# Shaping a minibinder for the acyltransferase YncA

The starting design, a 78-residue minibinder, rests its third helix and the preceding loop against the L-amino acid N-acyltransferase YncA from Clostridium. Every structure and binding outcome here is computed rather than measured.

Target: MIRRATLDDLESIMEIIKDTVMEMNKEGNYQWNSSYPLEADFIKDIKKGELFLEEEHGEVLGFICLNMSEAEEYKELKWDFEGEAVVIHRMAVNPKSRNKGVGSKLMNYAEEFALSNNISYIKTDTNEINIKMNNLFKKCGYKLFGKVQLKGYDSLFPCYGKAINK

Starting design: QPLERFSFNFTEEALRRIIRQAERSGNPEAVRLARELAAAIREIRAKGIDPDEADSSDPYGELGEARQLHAKLERALQ

Backbone model:
Amino acid sequence: MIRRATLDDLESIMEIIKDTVMEMNKEGNYQWNSSYPLEADFIKDIKKGELFLEEEHGEVLGFICLNMSEAEEYKELKWDFEGEAVVIHRMAVNPKSRNKGVGSKLMNYAEEFALSNNISYIKTDTNEINIKMNNLFKKCGYKLFGKVQLKGYDSLFPCYGKAINK
Amino acid sequence: QPLERFSFNFTEEALRRIIRQAERSGNPEAVRLARELAAAIREIRAKGIDPDEADSSDPYGELGEARQLHAKLERALQ
């Protein structure tokens, strides 16, 4: 069941982060690391009501951050939409819960969240070397609109968008 | 000695400790990264960017860059 995260969920969230960062860094992906994301980042997400999680039998299986905050670099791209969009941020599936469809459930929730806010478009980005996330976005019907250079990163970030129909 | 954990609120004393740690490592890349990190933190402050008010939890802009410099420095010191 997907629900809004609370501060009581922080320990579970940070355990997922620890495992996820370890895996990503072993694969040479340093998008997440010891300096990002931090516990304080999730406290802010939770206080804003922007962090949602999939929970089953008292176990947190994954989470997703949703808001309307776009990177300045998104302006470099020719999107097929004008107006306010939902933006997917900090999304992870508990490595112990892979192959249970958790990623797809979180993506479906992002679409439900957009519709419930009368928003008909979703944008997101990921590191080009994050094969799993790039594949998930494509599987969910997102279109690639280009790649942007984020300050401090050695790689490019593919940016995806999807029109959400009622 | 592990690198001090990242904070946007590193004091000037903390930044000097970080630079000295990089210097003692003998690794020129670590020294460059430590100096760039210190410059990035000082510029964030000079611009009046408040990490708590901005969308600082995302990997964007100067805030994201500072985090990446710290992470690169940590790897260079390992």
């Amino acid at each position: 069941m997907i629900r809004r995260a609370t501060l009581d969920d922080l320990e579970s969230i940070m355990e997922i982060i620890k495992d996820t960062v370890m895996e990503m860094n072993k694969e040479g992906n340093y998008q997440w690391n010891s300096s990002y994301p931090l516990e304080a980042d999730f406290i802010k997400d939770i206080k804003k009501g922007e962090l949602f999680l999939e929970e089953e039998h008292g176990e947190v299986l994954g989470f997703i951050c949703l808001n309307m905050s776009e990177a300045e670099e998104y302006k470099e791209l020719k999107w097929d939409f004008e107006g306010e969009a939902v933006v997917i941020h900090r999304m992870a599936v508990n490595p112990k819960s892979r192959n249970k469809g958790v990623g797809s459930k979180l993506m479906n929730y992002a679409e439900e969240f957009a519709l419930s806010n009368n928003i008909s478009y979703i944008k997101t980005d990921t590191n080009e070397i994050n094969i799993k996330m790039n594949n998930l976005f494509k599987k969910c019907g997102y279109k690639l609109f280009g790649k942007v250079q984020l300050k401090g990163y050695d790689s490019l970030f593919p940016c995806y968008g999807k029109a959400i129909n009622k | 000695q592990p690198l001090e954990r990242f904070s946007f609120n590193f004091t000037e004393e903390a930044l000097r400790r970080i630079i000295r740690q990089a210097e003692r490592s003998g690794n020129p890349e670590a020294v460059r990264l430590a100096r760039e990190l210190a410059a990035a933190i000082r510029e964030i402050r000079a611009k009046g960017i408040d990490p708590d008010e901005a969308d600082s939890s995302d990997p964007y802009g100067e805030l994201g860059e500072a985090r990446q410099l710290h992470a690169k420095l940590e790897r260079a010191l390992q």

The loop reaches target Lys44, Arg90 and Asp125, while the helix lies along target loops around Ser35 and Tyr153. Residues belong to the binder unless marked as the target's.

## p.Phe6Leu, p.Asp52Ser, p.Gly64Ser, p.Arg67Leu

Problem: Phe6 touches target Ser35; Asp52 and Gly64 graze target Lys44 and Lys151, respectively. Arg67 contacts target Ser35 and Tyr36 and salt-bridges target Asp41. How does this mutant fare?

Solution: Predicted affinity falls sharply. No reliable pose emerges, so no single replacement can be blamed.

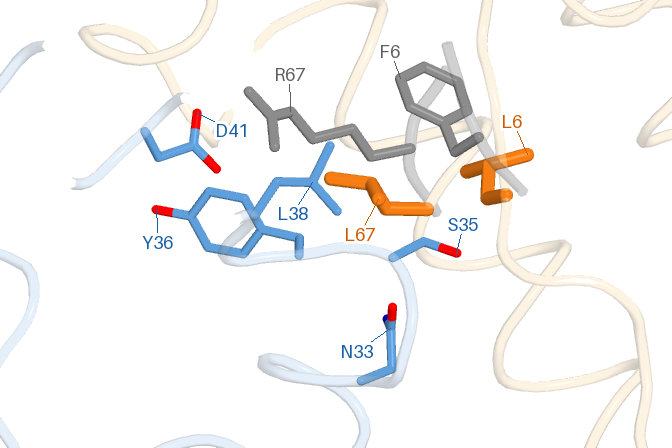
p.Arg67Leu and p.Phe6Leu near target Ser35, Tyr36 and Asp41, with old side chains gray, new ones orange and target residues blue. These views use one predicted model apiece and draw its polar contacts as dashes; only those that persist from model to model count as bonds in the text.

## p.Asp58Ser, p.Glu65Ile, p.Arg67Glu, p.Arg75Leu

Problem: Asp58 and Arg67 salt-bridge target Arg90 and Asp41; Glu65 and Arg75 lean on target Lys151 and Tyr30. What follows from changing these charges?

Solution: The mutant is predicted to bind far more weakly and cannot be placed reliably. Glu67 may repel target Asp41.

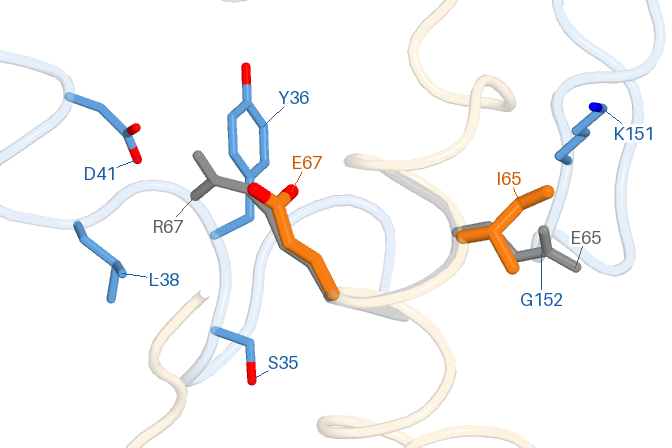
p.Arg67Glu and p.Glu65Ile, overlaid on the earlier pose, near target Asp41 and Lys151.

## p.Glu62Asp, p.Arg75His

Problem: Glu62 salt-bridges target Lys151, and Arg75 rests on target Tyr30. What do shorter side chains do?

Solution: They are predicted to weaken binding. Asp62 keeps the bridge, but His75 only grazes target Tyr30, and binder Lys47 now nears target Lys151. Lost packing and repulsion may both contribute.

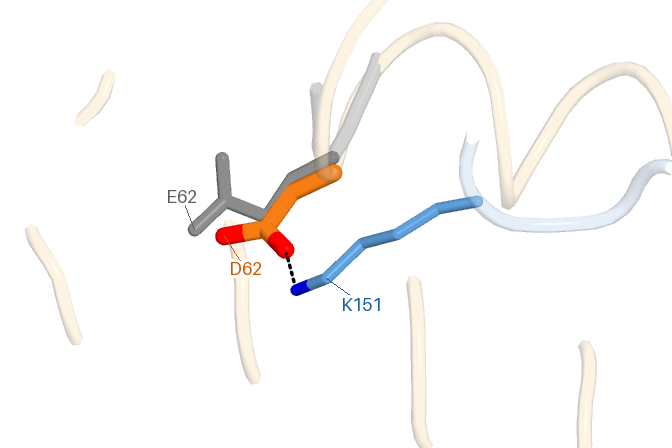
p.Glu62Asp beside target Lys151.

## p.Gly64Leu, p.Arg75Met

Problem: Gly64 skims target Lys151, and Arg75 meets target Tyr30. How do hydrophobic replacements fare?

Solution: Predicted affinity falls. Met75 keeps its contact and Leu64 reaches target Tyr36 and Tyr153, but binder Tyr60 loses target Asp125 and Leu150. Bulk at position 64 may displace Tyr60.

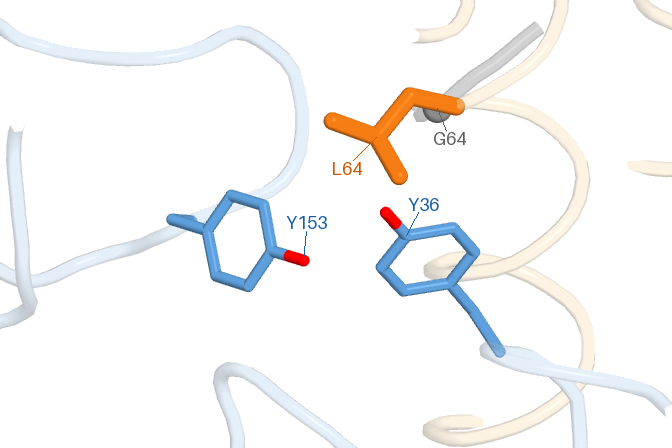
p.Gly64Leu beside target Tyr36 and Tyr153.

## p.Ala40Val, p.Asp52Tyr, p.Ser57Asp, p.Pro59Gln

Problem: Ala40 has no lasting target contact, and Asp52 grazes target Lys44. Ser57 hydrogen-bonds to target Arg90, and Pro59 rests on target Tyr36. What happens?

Solution: Predicted affinity rises, and this mutant becomes the best design so far. Asp57 salt-bridges target Arg90 and hydrogen-bonds to target His89, while Gln59 adds a hydrogen bond to target Tyr36. These polar pairings plausibly help, though neither replacement is tested alone. Val40 and Tyr52 gain no contacts.

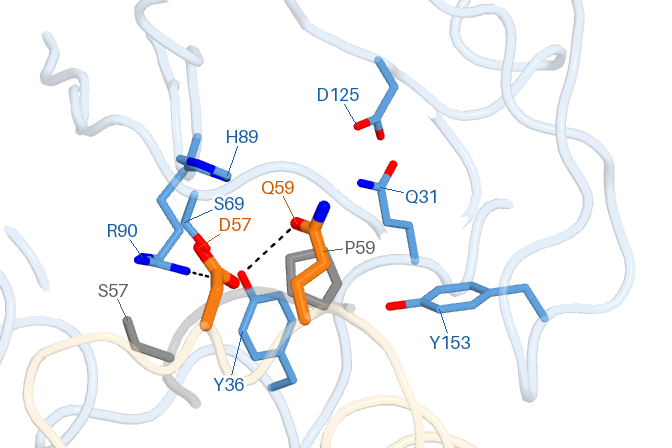
p.Ser57Asp and p.Pro59Gln near target Tyr36, His89 and Arg90, with the old binder overlaid on the new pose.

## p.Tyr60Glu, p.Gln68Phe, p.Ala71Leu, p.Arg75His

Problem: Tyr60 lies against target His89 and Leu150 and hydrogen-bonds to target Asp125. Gln68 hydrogen-bonds to target Gln31, Asn33 and Tyr153; Ala71 and Arg75 touch target Asn33 and Tyr30. How does binding respond?

Solution: The mutant is predicted to bind much more weakly, with no dependable pose. Glu60 may repel target Asp125, and phenylalanine cannot supply glutamine's hydrogen bonds.

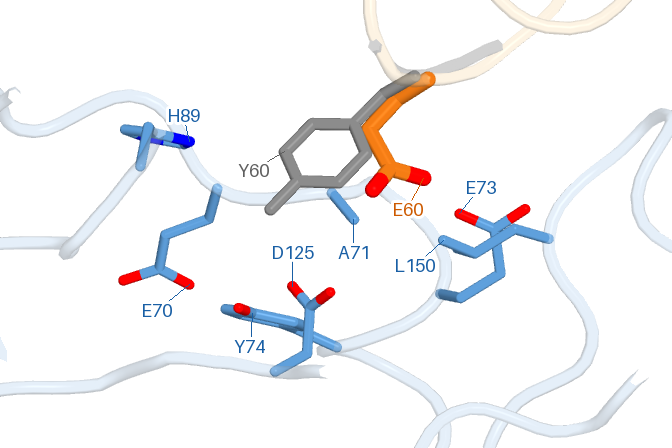
p.Tyr60Glu, overlaid on the earlier pose, near target His89, Asp125 and Leu150.

## p.Phe6Asn, p.Ala54Val, p.Tyr60Glu, p.Gln68Ile

Problem: Phe6 and Ala54 touch target Ser35 and Lys48; Tyr60 and Gln68 hydrogen-bond to target Asp125 and Asn33. What does this combination do?

Solution: Predicted affinity falls steeply, and placement is uncertain. Losing Tyr60 and Gln68 is again a possible cause.

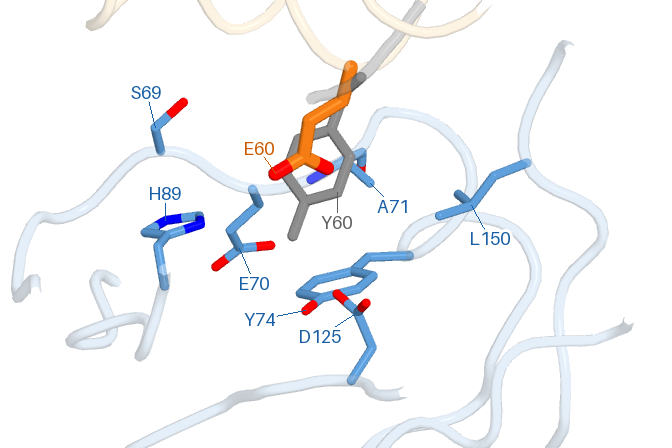
p.Tyr60Glu, overlaid on the earlier pose, near target Tyr74 and Asp125.

## p.Ala54Leu, p.Asp57Ser, p.Gln68Asn, p.Ala71Ser

Problem: Ala54 meets target Lys48, and Asp57 engages target His89 and Arg90. Gln68 hydrogen-bonds to target Gln31, Asn33 and Tyr153, and Ala71 touches target Asn33. What is the effect?

Solution: These replacements are predicted to weaken binding greatly. Leu54 and Ser71 keep their partners, but Ser57 loses both of its own. Asn68 bonds to the target's Gly152 backbone instead, perhaps being too short for glutamine's network.

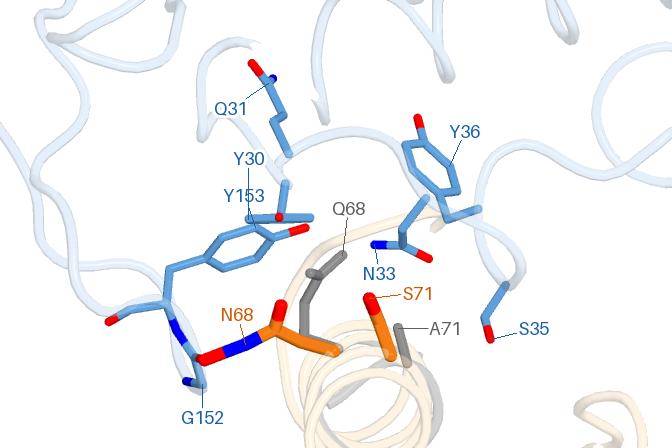
p.Gln68Asn and p.Ala71Ser near target Asn33, Gly152 and Tyr153.

## p.Asp57Thr, p.Gln59Met, p.Arg67Lys, p.Glu74Gln

Problem: Asp57 and Arg67 salt-bridge target Arg90 and Asp41; Gln59 and Glu74 hydrogen-bond to target Tyr36 and Ser34. How do similarly sized replacements fare?

Solution: Predicted affinity falls a long way, leaving no trustworthy pose. Removing the charge facing target Arg90 may contribute.

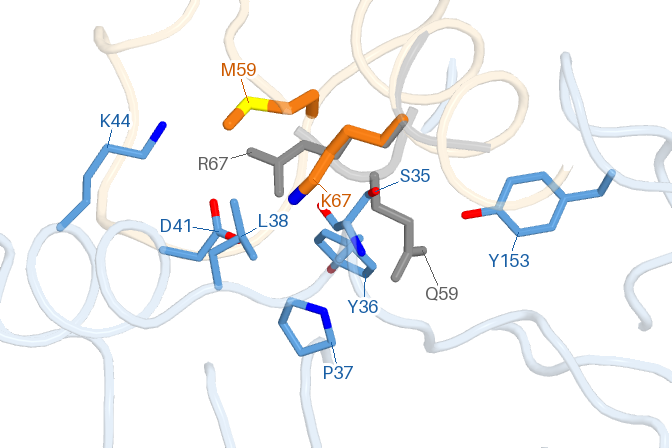
p.Arg67Lys and p.Gln59Met, overlaid on the earlier pose, near target Tyr36 and Asp41.

## p.Phe6Leu, p.Ala71Leu

Problem: Phe6 rests on target Ser35, and Ala71 on target Asn33. What do two leucines do?

Solution: They are predicted to weaken binding severely, with no reliable pose. Leu71 might crowd the target loop, or the Phe6 ring might be needed.

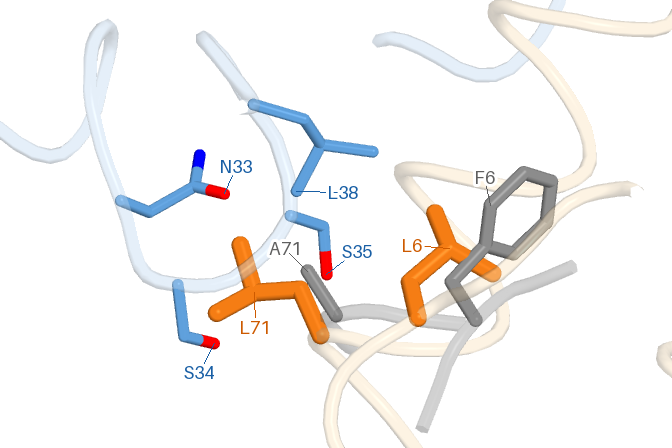
p.Phe6Leu and p.Ala71Leu near target Asn33 and Ser35.

## p.Glu62Gly, p.Glu74Ile

Problem: Glu62 salt-bridges target Lys151, and Glu74 hydrogen-bonds to target Ser34. What happens without these acids?

Solution: The mutant is predicted to bind far more weakly. Both bonds vanish, as does Ala54's hold on target Lys48. These losses probably outweigh a new hydrogen bond from Gln59 to target Gln31, and glycine may loosen the helix.

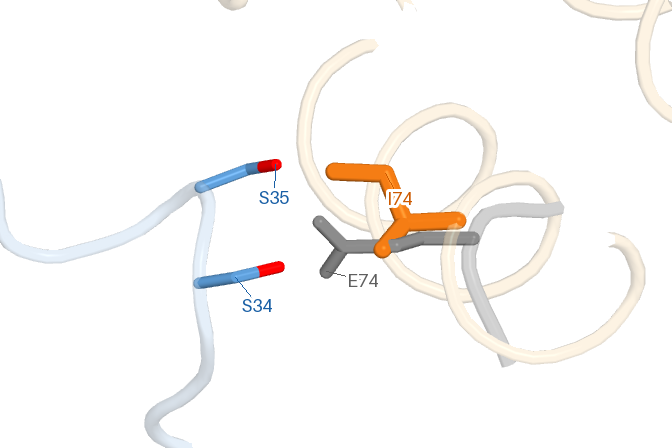
p.Glu74Ile beside target Ser34 and Ser35.

## p.Glu53His, p.Ala54Glu

Problem: Glu53 grazes target Lys44, and Ala54's backbone hydrogen-bonds to target Lys48. What does shifting the acid do?

Solution: Predicted affinity falls. His53 remains peripheral, and Glu54 touches target Lys48 with neither a salt bridge nor the backbone bond. Tyr60 loses target Glu70 and His89, suggesting that the loop shifts.

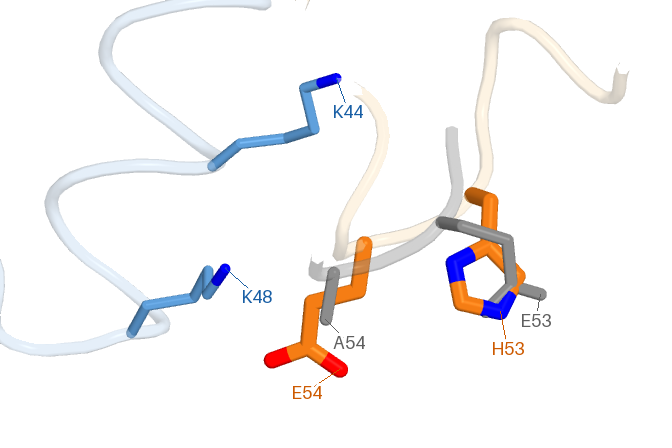
p.Ala54Glu and p.Glu53His near target Lys44 and Lys48.

## p.Asp58Pro, p.Tyr60Lys, p.Gly64Phe, p.Arg75Lys

Problem: Asp58 now salt-bridges target Lys44 but lies near like-charged target Asp41. Tyr60 bonds to target Asp125, Gly64 skims target Lys151, and Arg75 touches target Tyr30. What results?

Solution: Predicted affinity falls sharply, and no pose is convincing. Losing Tyr60's ring or adding bulk at position 64 could be responsible.

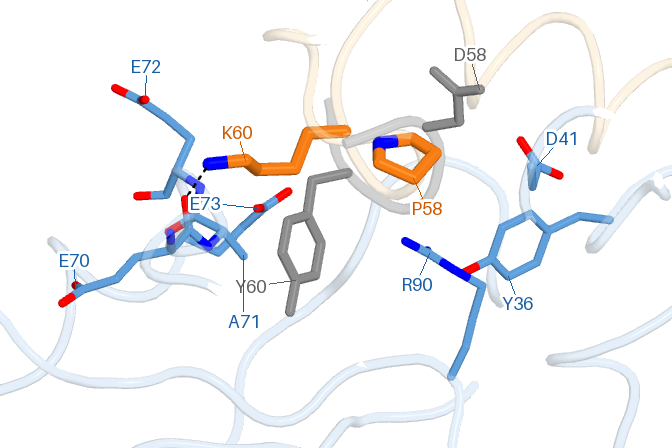
p.Tyr60Lys and p.Asp58Pro near target Tyr36, Glu70 and Arg90.

## p.Pro2Lys, p.Asp58Pro

Problem: Pro2 makes no lasting target contact, while Asp58 sits by target Lys44 and Asp41. How does this pair fare?

Solution: The mutant is predicted to bind more tightly and becomes the best design so far. Pro58 nestles against target Tyr36, Asp41 and Arg90, and binder Asp55 gains a salt bridge to target Lys48. Lys2 stays off the interface, so packing and relieved repulsion at position 58 are the likelier, though unproven, explanation.

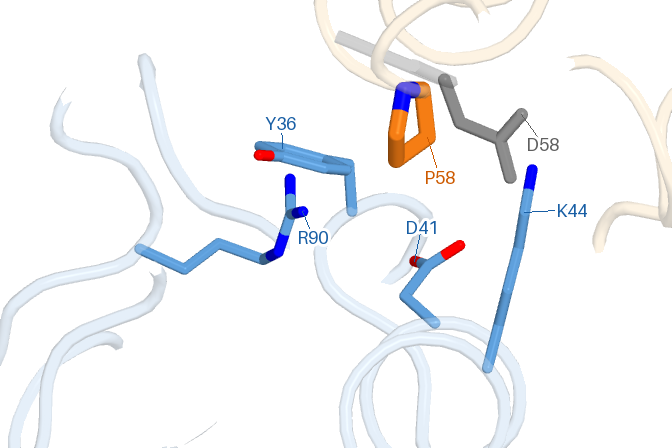
p.Asp58Pro among target Tyr36, Asp41, Lys44 and Arg90.

## p.Ala54Ser, p.Arg67Asn

Problem: Ala54's backbone now bonds to target Lys44. Arg67 contacts target Ser35 and Tyr36 and salt-bridges target Asp41. What do small polar replacements do?

Solution: They are predicted to strengthen binding, and both carry forward. Ser54 keeps the backbone bond, and Asn67 keeps the packing without the bridge. Phe6, Pro51 and Tyr52 gain contacts with target Leu38, Lys44 and Ala40, respectively, suggesting a closer fit.

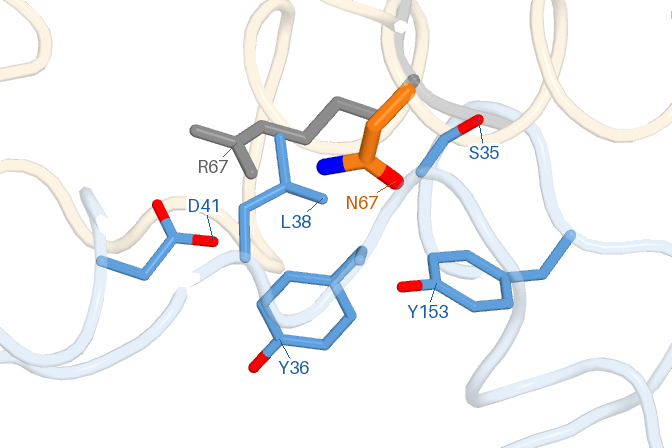
p.Arg67Asn near target Ser35, Tyr36 and Asp41.

## p.Glu53Phe, p.Pro58Leu, p.Glu62Asn, p.Asn67Met

Problem: Glu53 grazes target Lys44 and Lys48, Pro58 and Asn67 both touch target Tyr36, and Glu62 salt-bridges target Lys151. How does binding respond?

Solution: Predicted affinity falls steeply. Without a reliable pose, the loss of proline's rigidity or Glu62's charge is only a possible cause.

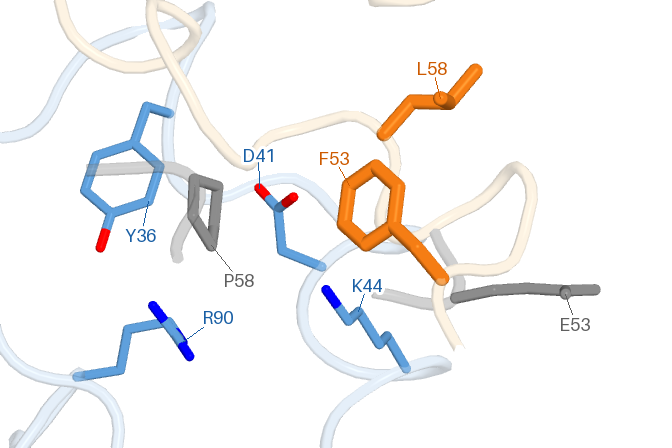
p.Glu53Phe and p.Pro58Leu, overlaid on the earlier pose, near target Tyr36, Lys44 and Arg90.

## What this target wants

The best design overall carries p.Pro2Lys, p.Ala40Val, p.Asp52Tyr, p.Ala54Ser, p.Ser57Asp, p.Asp58Pro, p.Pro59Gln and p.Arg67Asn. It is predicted to bind far more tightly than the start, through a confidently modelled interface.

Final design: QKLERFSFNFTEEALRRIIRQAERSGNPEAVRLARELAAVIREIRAKGIDPYESDSDPQYGELGEANQLHAKLERALQ

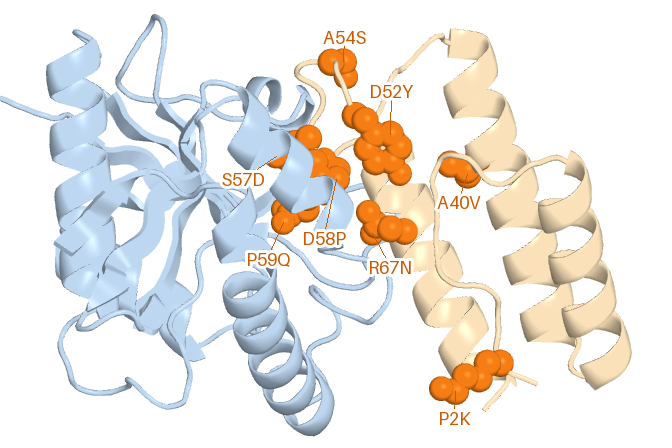
The final complex, with the target pale blue, the binder pale orange and changed side chains as orange spheres.

In the binder's loop, the predictions favor an acid at 57 facing target Arg90, proline at 58 beside target Asp41, and glutamine at 59 and tyrosine at 60 for both packing and hydrogen bonds.

Along the helix, they favor Glu62 opposite target Lys151, compact Asn67, hydrogen-bonding Gln68 and Glu74, and small residues at 64 and 71. Phe6 and Arg75 supply further packing, and Lys72, never varied, salt-bridges target Asp154.

They disfavor charge at 60, bulk at 64 or 71, and removing the polar partners at 57, 62, 68 and 74. Because every mutant combines replacements, each single-position preference remains an inference.